A surface that mixes acidic side chains with aromatic and aliphatic ones poses a double problem: a binder must cover the oily patches without stranding the nearby charges. The target here, a bacterial VOC family protein, presents such a surface along a helix and neighbouring strands. The binder is an antibody Fv, whose residues are marked VH or VL and numbered sequentially along each chain. All structures and binding effects below, however plausible, are computed rather than measured.

Target sequence: MVTIGINAGPIFKFNEAISLMIPCKDQTEIDYYWEALTSDGGQESVCGWLKDKYGLSWQVCPENWAELNKRPGAFKKMMGMKKIIIADF

Starting design: VH: QVQLKESGPGLVAPSQSLSITCTVSGFELTSNLLHWVRQPPGKGLEWLGIILKGGATNYDSALMSRLSISKDNSKSQVFLKMNSLQSTDTAMYYCASRSNSGNEISVYWGQGTLVTVSA VL: DVLMTQTPLSLPVSLGDQASISCRSSQIYGLIIIMSDLEWYLQKPGQSPKLLIYKASTRQSGVPDRFSGSGSGTDFTLKISGVEAEDLGVYYCFQHSIISNTFGGGTQLEIK

Backbone model:
Amino acid sequence: MVTIGINAGPIFKFNEAISLMIPCKDQTEIDYYWEALTSDGGQESVCGWLKDKYGLSWQVCPENWAELNKRPGAFKKMMGMKKIIIADF
Amino acid sequence: QVQLKESGPGLVAPSQSLSITCTVSGFELTSNLLHWVRQPPGKGLEWLGIILKGGATNYDSALMSRLSISKDNSKSQVFLKMNSLQSTDTAMYYCASRSNSGNEISVYWGQGTLVTVSA
Amino acid sequence: DVLMTQTPLSLPVSLGDQASISCRSSQIYGLIIIMSDLEWYLQKPGQSPKLLIYKASTRQSGVPDRFSGSGSGTDFTLKISGVEAEDLGVYYCFQHSIISNTFGGGTQLEIK
């Protein structure tokens, strides 16, 4: 994952057009970032998306998504998830 | 009154596993997160890992293959397991948690439990 | 991983002196730095660490106002105005975020 910091001043409001992606090795990492970012004022969304307490959008996803997406029905299963569950693919 | 107390094996042989229990009173594990920290004798503090309110965990990257943190909310206990012990794992082991009361933060530490890894 | 470098390792003082302890991060985290927090702990001999400062500059309740924290980004300082005997021990900085949690190496505050 490439993380880009914004040091030049405030953004008026965050929206889903800009998000940060966290590629996770396994379900333990997905569970950790999902809880860490949605707790205390964050909001879950679908397909591994969430907003943190500052309104910044994140995507918490498997680092091997390209491989998982080759499985039958993978995209449709993902569209039915909030937090990604690797074992459900 | 918040209290944390670590209970561990004391002396452990190399290559064996370590299990330490942190027993908490004065608050609920469903409302607080908990860190594990160690301190080798005569050395500094070393962060090991964290368990969040909902049970998700994260670990120091160098140690993560050997560490496991879990909890039992109903018993007010948090567990640290470390595999494949070496002499360099000899340390005082602490659990620590945060409490957010009003507009301030407090961090509570256990007294620590010494684990010695020796043949 | 983030390395937190404390200086000095040992700080001999006379009672009543001002003490200054520095903590520096090895990396700048971009956006993730915004979510980081910097804390200061004191560990007295034979005791568990005790929180002094959180959010770089906020004193924890019950901590005397002779302790002050400052800094941002990668450079942080703990100052003690008028060191008292009860202040002796080892000071640690602690950086924490959703990505990393790291203690500094410690600074021993001791009598000359």

At the outset, CDR-H2 lies against target Asp31, Tyr32, Glu35 and Ala36, and VH Lys53 forms a salt bridge with target Asp40. The VL loops reach target Leu20, Leu37, Leu56 and Trp58. Each step alters the incumbent, the best design so far, and is compared with it.

## Step 1: VH 58 and VL 35

VH Asn58 in CDR-H2 rests on target Tyr32, and VL Met35 in CDR-L1 on target Trp58. What follows from VH Asn58→Lys with VL Met35→Lys?

Predicted binding is improved, and both changes enter the incumbent. VH Lys58 keeps the Tyr32 contact and hydrogen-bonds to target Tyr33. VL Lys35 only grazes target Tyr54, while VL Ile33 and Ile34 settle against target Leu20 and Trp58. Lysine can lie along one ring and still reach a polar partner, which may help, but neither change is tested alone.

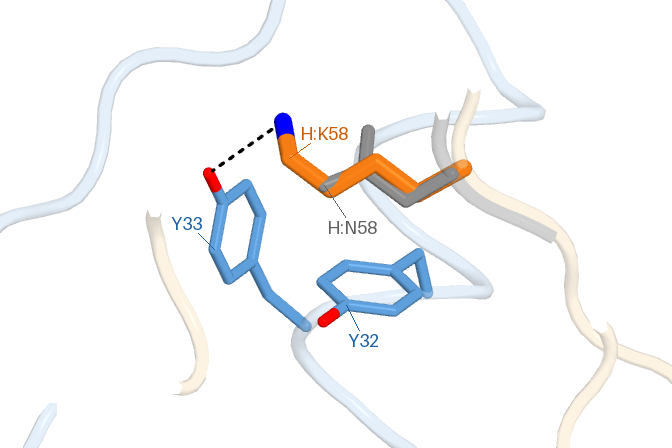
VH Asn58→Lys beside target Tyr32 and Tyr33, with the old side chain gray, the new one orange and target residues blue. In every panel, a dashed line is a polar contact in that particular model; the text counts only contacts that most of the models share.

## Step 2: VH 57

VH Thr57 in CDR-H2 just brushes target Thr28 and Tyr32. What does VH Thr57→Leu do?

Predicted binding is essentially unchanged, so the incumbent stays. Leucine makes the same glancing contacts, and the bond from VH Lys58 to target Tyr33 drops out. Position 57 seems too peripheral for added hydrophobic bulk to count.

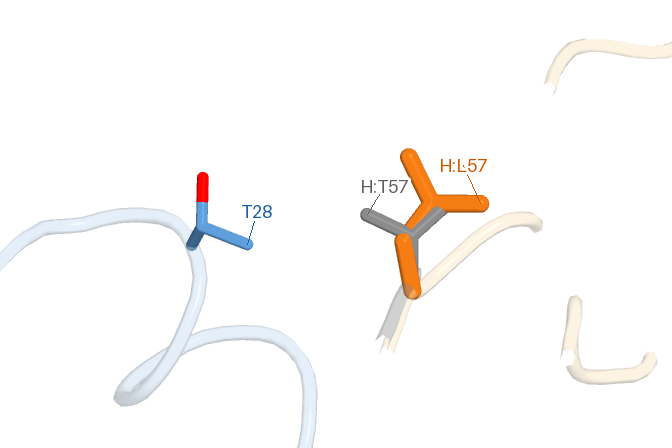
VH Thr57→Leu near target Thr28.

## Step 3: VH 56 and 58

VH Ala56 in CDR-H2 nestles among target Asp31, Tyr32 and Glu35, its backbone bonded to Glu35. VH Lys58 engages target Tyr32 and Tyr33. How does VH Ala56→Lys with VH Lys58→Gln fare?

The modelled interface deteriorates sharply, and the pair is dropped. No reliable binding arrangement emerges. Lysine may be too long for alanine's niche despite the nearby acids, though the glutamine could also be responsible.

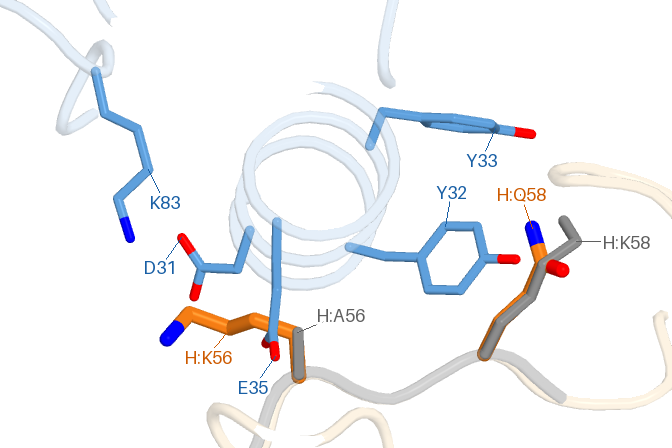
VH Ala56→Lys and Lys58→Gln, overlaid on the earlier pose, with target Asp31, Tyr32, Tyr33, Glu35 and Lys83.

## Step 4: VH 56

With VH Ala56 in that same niche, what happens when VH Ala56→Ser adds only a hydroxyl?

The change is predicted to impair binding and is not kept. Serine retains alanine's contacts and adds a hydrogen bond to target Glu35, but VL Ile33 and Ile34 lose their hold on target Leu20 and Trp58. Even slight extra bulk here may shift the binder, at a cost the new bond does not repay.

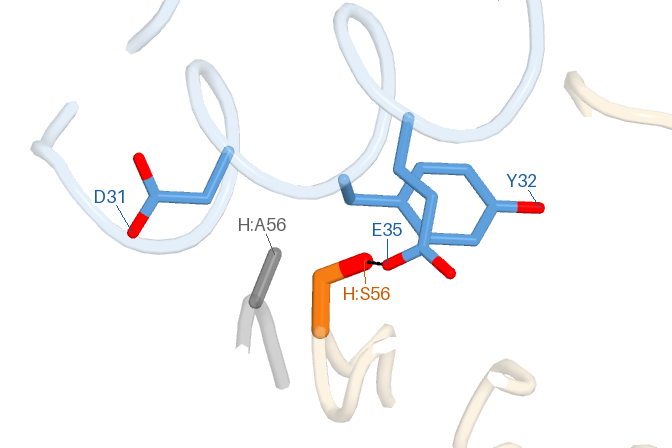
VH Ala56→Ser among target Asp31, Tyr32 and Glu35.

## Step 5: VH 50 and 52

In CDR-H2, VH Ile50 now only skims target Tyr32, while VH Leu52 presses against Tyr32, Glu35 and Ala36. What comes of VH Ile50→Ala with VH Leu52→Phe?

Predicted binding is greatly reduced, and the incumbent stands. The complex cannot be placed with confidence. A rigid ring may not fit where leucine meets the helix, or trimming VH Ile50 may remove support from the loop.

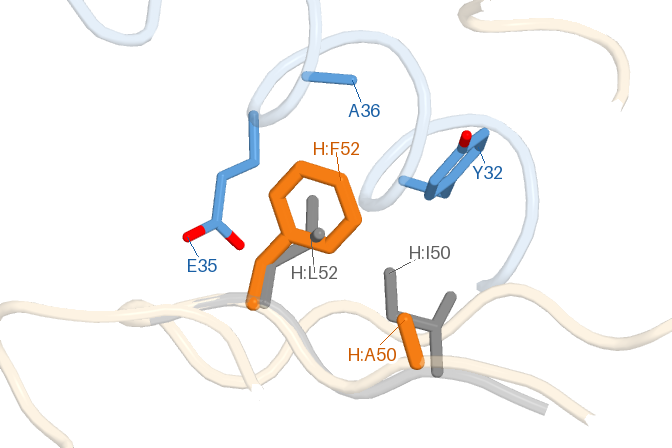
VH Leu52→Phe and Ile50→Ala with target Tyr32, Glu35 and Ala36.

## Step 6: VH 54

VH Gly54 in CDR-H2 hydrogen-bonds to target Glu35 through its backbone. What is the effect of VH Gly54→Ile?

The modelled interaction gets weaker, so glycine stays. Isoleucine preserves the bond and also leans on Glu35, so these contacts do not explain the decline. A branched, nonpolar side chain may suit neither this turn nor the neighbouring carboxylate.

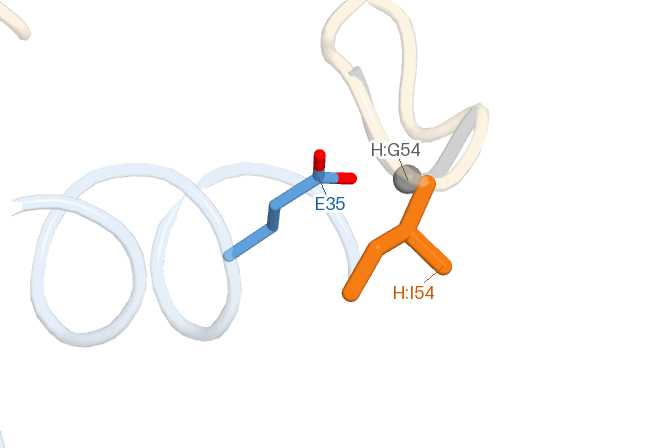
VH Gly54→Ile beside target Glu35, with the old binder overlaid on the new pose.

## Step 7: VH 100

VH Asn100 in CDR-H3 has no lasting contact with the target. How does VH Asn100→Lys compare?

Predicted binding stays about level, and the change is set aside. Lysine finds no partner either, while VL Ile34 loses its packing against target Trp58. The added charge is probably too remote to help.

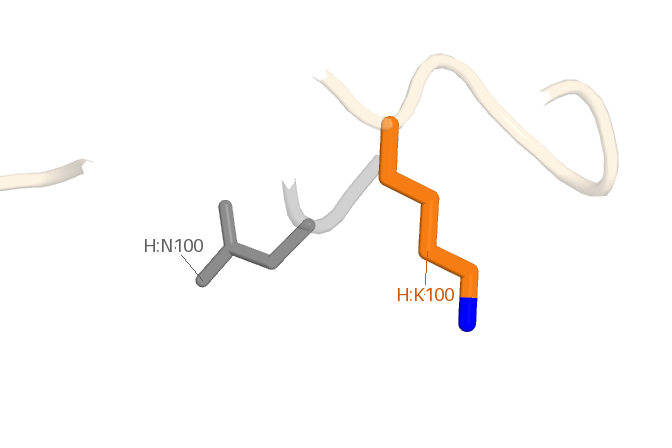
VH Asn100→Lys, with the old binder overlaid on the new pose and no target residue close enough to draw.

## Step 8: VH 56 and VL 98

VL Ile98 in CDR-L3 contacts target Ala36 and Leu37 and makes a backbone hydrogen bond to Tyr32, a residue that VH Ala56 also touches. What results from VH Ala56→Lys with VL Ile98→Leu?

The pair is predicted to diminish binding severely and is discarded. The model yields no dependable arrangement. Lysine at VH 56 has now accompanied two steep declines, which suggests crowding there, although the leucine's share is unknown.

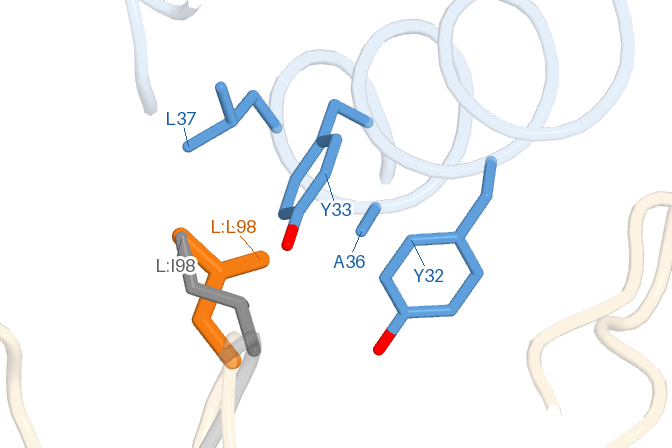
VL Ile98→Leu, overlaid on the earlier pose, with target Tyr32, Tyr33, Ala36 and Leu37.

## Step 9: VH 52 and VL 98

VH Leu52 and VL Ile98 both contact target Tyr32 and Ala36. What about VH Leu52→Pro with VL Ile98→Leu?

The modelled interaction gets much weaker, and neither change is retained. The binder's placement is too uncertain to read contacts from. Proline could distort CDR-H2, while leucine branches differently from isoleucine and may fit the helix less well.

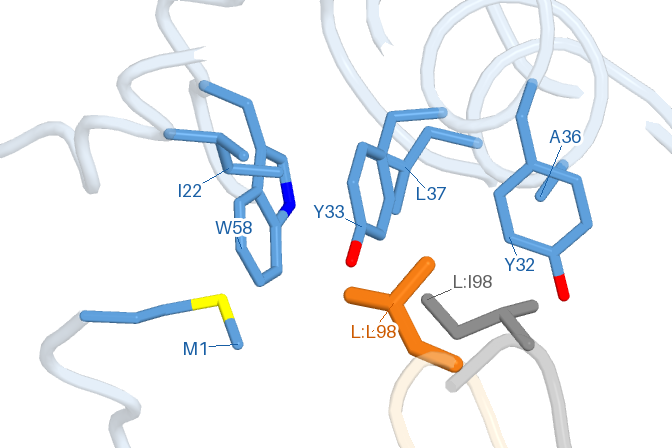
VL Ile98→Leu with target Met1, Ile22, Tyr32, Tyr33, Ala36, Leu37 and Trp58.

## Step 10: VH 52 and 56

VH Leu52 and Ala56 both lie against target Tyr32 and Glu35. Where does VH Leu52→Phe with VH Ala56→Pro lead?

Predicted binding falls steeply, leaving the incumbent in place. No trustworthy arrangement appears. Proline lacks the backbone NH that could bond to Glu35, and phenylalanine may crowd the helix; either could explain the result.

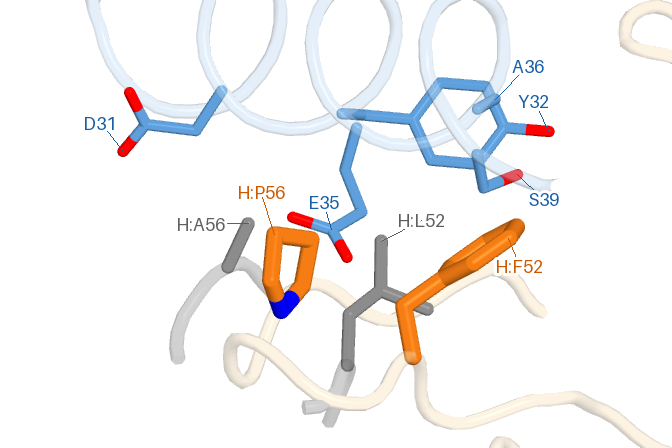
VH Leu52→Phe and Ala56→Pro with target Asp31, Tyr32, Glu35, Ala36 and Ser39.

## Step 11: VH 55 and 57

VH Gly55 in CDR-H2 makes a backbone hydrogen bond to target Glu35, and VH Thr57 grazes target Thr28 and Tyr32. What follows from VH Gly55→Ser with VH Thr57→Ile?

The modelled interface holds about steady, and the pair is not adopted. Serine loses the bond and only brushes Glu35, while isoleucine stays as marginal as threonine. Other backbone bonds to Glu35 may make this one dispensable.

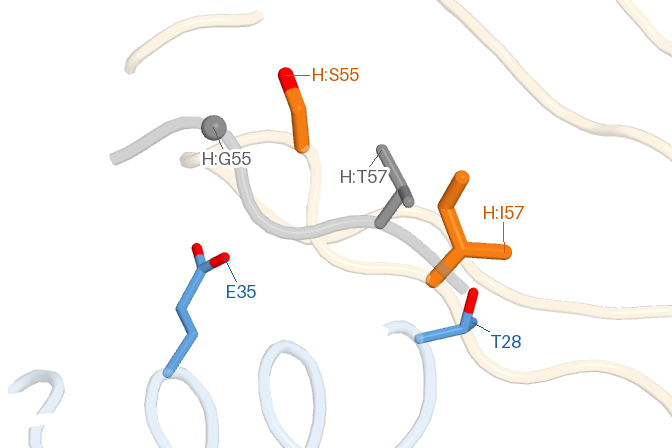
VH Thr57→Ile and Gly55→Ser near target Thr28 and Glu35.

## Step 12: VH 54 and VL 29

VH Gly54 bonds to target Glu35 through its backbone, whereas VL Tyr29 in CDR-L1 makes no regular target contact. How does VH Gly54→Lys with VL Tyr29→Leu fare?

The pair is predicted to boost binding and joins the incumbent. VH Lys54 keeps the bond and lies against Glu35, while VL Leu29 stays off the target. Isoleucine made the same contacts in step 6, so lysine's flexibility and positive charge may be the difference. No salt bridge to Glu35 is seen, however, and VL Leu29 could contribute indirectly.

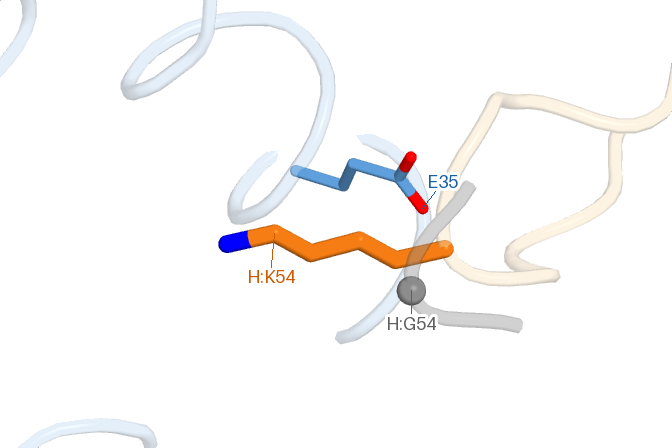
VH Gly54→Lys beside target Glu35.

## Step 13: VL 99

VL Ile99 in CDR-L3 rests against target Tyr33. What does VL Ile99→Phe do?

The modelled interaction gets stronger, and the change is carried forward. Phenylalanine touches target Ile22 and Trp58 as well as Tyr33, and VL Lys35 gains a hydrogen bond to the backbone of target Ala36. The ring probably fills a hydrophobic recess that isoleucine only borders.

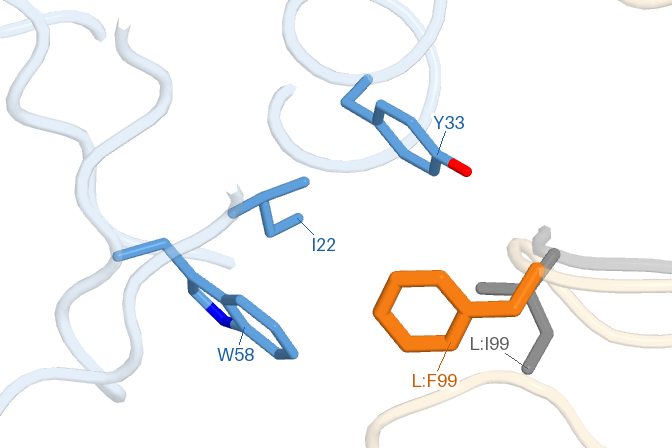
VL Ile99→Phe with target Ile22, Tyr33 and Trp58.

## Step 14: VH 57

VH Thr57 still skims target Thr28 and Tyr32. How does VH Thr57→Leu behave in the present incumbent?

Predicted binding is about the same, so threonine remains. Leucine again makes only faint contact, consistent with a position at the rim.

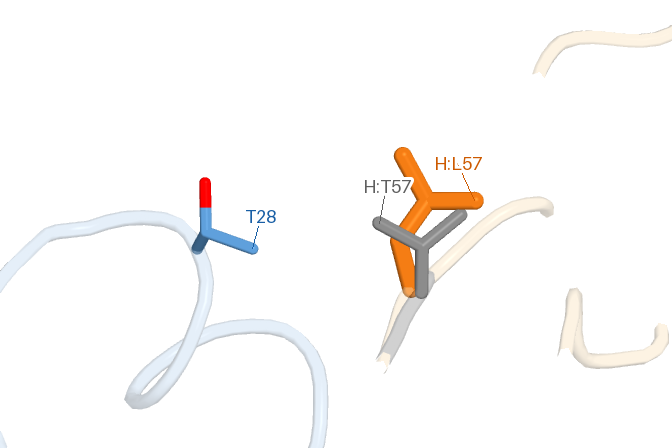
VH Thr57→Leu near target Thr28.

## Step 15: VH 57 and VL 31

VL Leu31 in CDR-L1, initially against target Leu20 and Leu56, no longer has a stable contact, and VH Thr57 remains marginal. What comes of VH Thr57→Leu with VL Leu31→Glu?

The modelled interaction is little altered, and the incumbent stays. VH Leu57 grazes the same residues, VL Glu31 finds no partner, and VL Lys35 loses its bond to target Ala36. The new charge is probably tolerated because it stays in solvent.

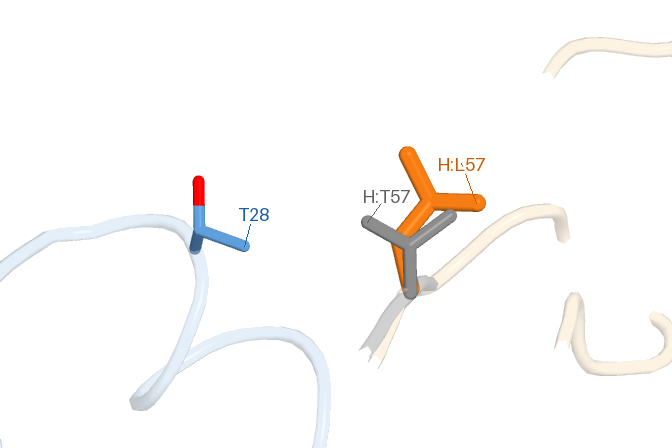
VH Thr57→Leu with target Thr28.

## Step 16: VH 34

VH Leu34 in CDR-H1 makes no consistent target contact. What is the effect of VH Leu34→Val?

Predicted binding is effectively unchanged, and leucine is kept. Valine also stays clear of the target, and the smaller side chain apparently leaves the binding loops undisturbed.

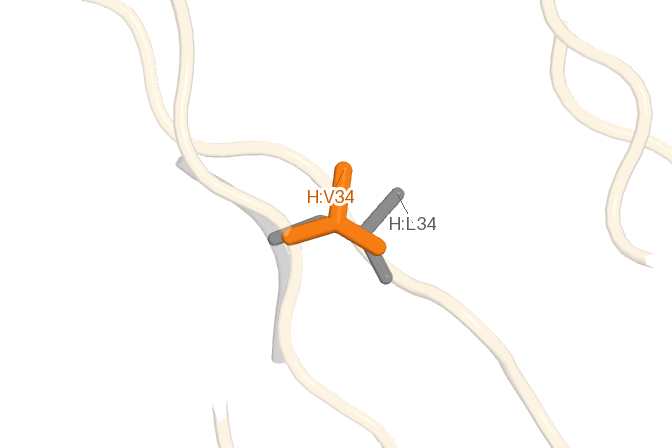
VH Leu34→Val, with no target residue near enough to draw.

## Step 17: VH 30 and VL 34

VH Thr30 in CDR-H1 has no persistent target contact, and VL Ile34 in CDR-L1 now just brushes target Trp58. What results from VH Thr30→Ser with VL Ile34→Leu?

The modelled interface is much as before, so neither is adopted. Serine stays out of contact and leucine grazes Trp58. So light a touch probably cannot discriminate between isomers.

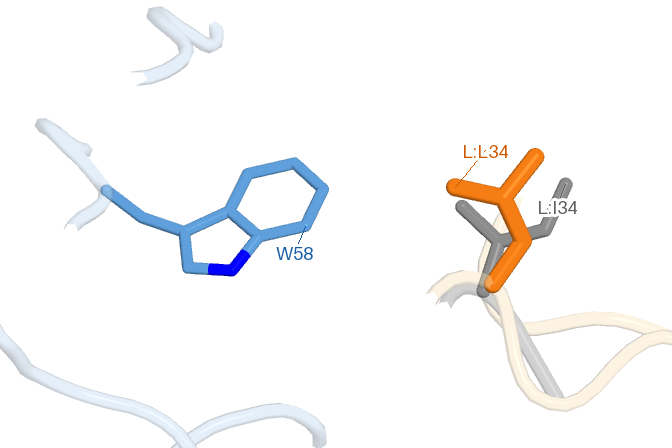
VL Ile34→Leu near target Trp58.

## Step 18: VH 32

VH Asn32 in CDR-H1 forms no lasting contact with the target. How does VH Asn32→His compare?

Predicted binding shows no clear shift, and the incumbent stands. Histidine gains no partner, suggesting that this loop lies outside the interface.

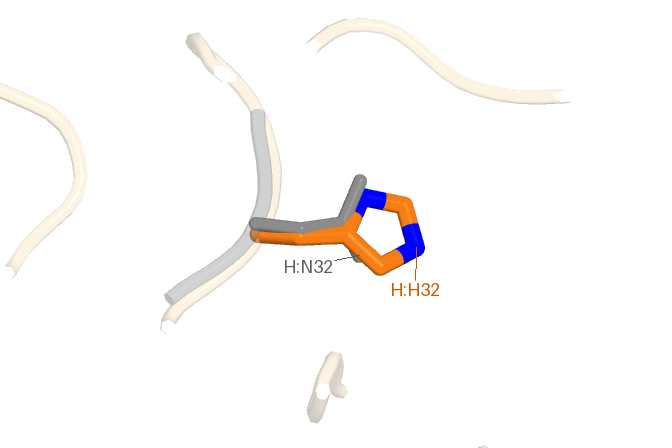
VH Asn32→His, with no target residue within drawing range.

## The resulting design

The best design is the incumbent from step 13, carrying VH Gly54→Lys and Asn58→Lys with VL Tyr29→Leu, Met35→Lys and Ile99→Phe. Its predicted binding is greatly improved over the start, though the interface is modelled with only moderate confidence.

Final design: VH: QVQLKESGPGLVAPSQSLSITCTVSGFELTSNLLHWVRQPPGKGLEWLGIILKKGATKYDSALMSRLSISKDNSKSQVFLKMNSLQSTDTAMYYCASRSNSGNEISVYWGQGTLVTVSA VL: DVLMTQTPLSLPVSLGDQASISCRSSQILGLIIIKSDLEWYLQKPGQSPKLLIYKASTRQSGVPDRFSGSGSGTDFTLKISGVEAEDLGVYYCFQHSIFSNTFGGGTQLEIK

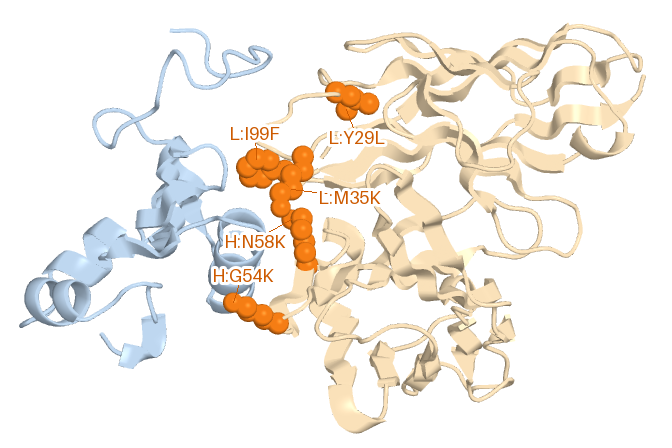
The whole final complex, target pale blue and binder pale orange, with side chains that differ from the start as orange spheres.

## What this target wants

The predictions favor a close fit to the target helix around Tyr32 and Glu35. That means aliphatic side chains at VH Leu52 and VL Ile98, a very small one at VH Ala56, and CDR-H2 backbone bonds to Glu35. Lysines suit the margins: VH Lys53 pairs with target Asp40, VH Lys54 lies along Glu35, and VH Lys58 spans Tyr32 and Tyr33, although the introduced lysines are never tested singly. The clearest individual gain is an aromatic ring at VL 99, against target Ile22, Tyr33 and Trp58. VL Ile32 and Ile33 add nonpolar cover for target Tyr54 and Leu56.

The predictions disfavor enlarging VH 56, even to serine, and placing isoleucine at VH 54. Phenylalanine or proline at VH 52 and leucine at VL 98 also warrant caution, though each appears only in paired changes. The substitutions tried at VH 57, in CDR-H1 and in CDR-H3 offer no clear predicted benefit.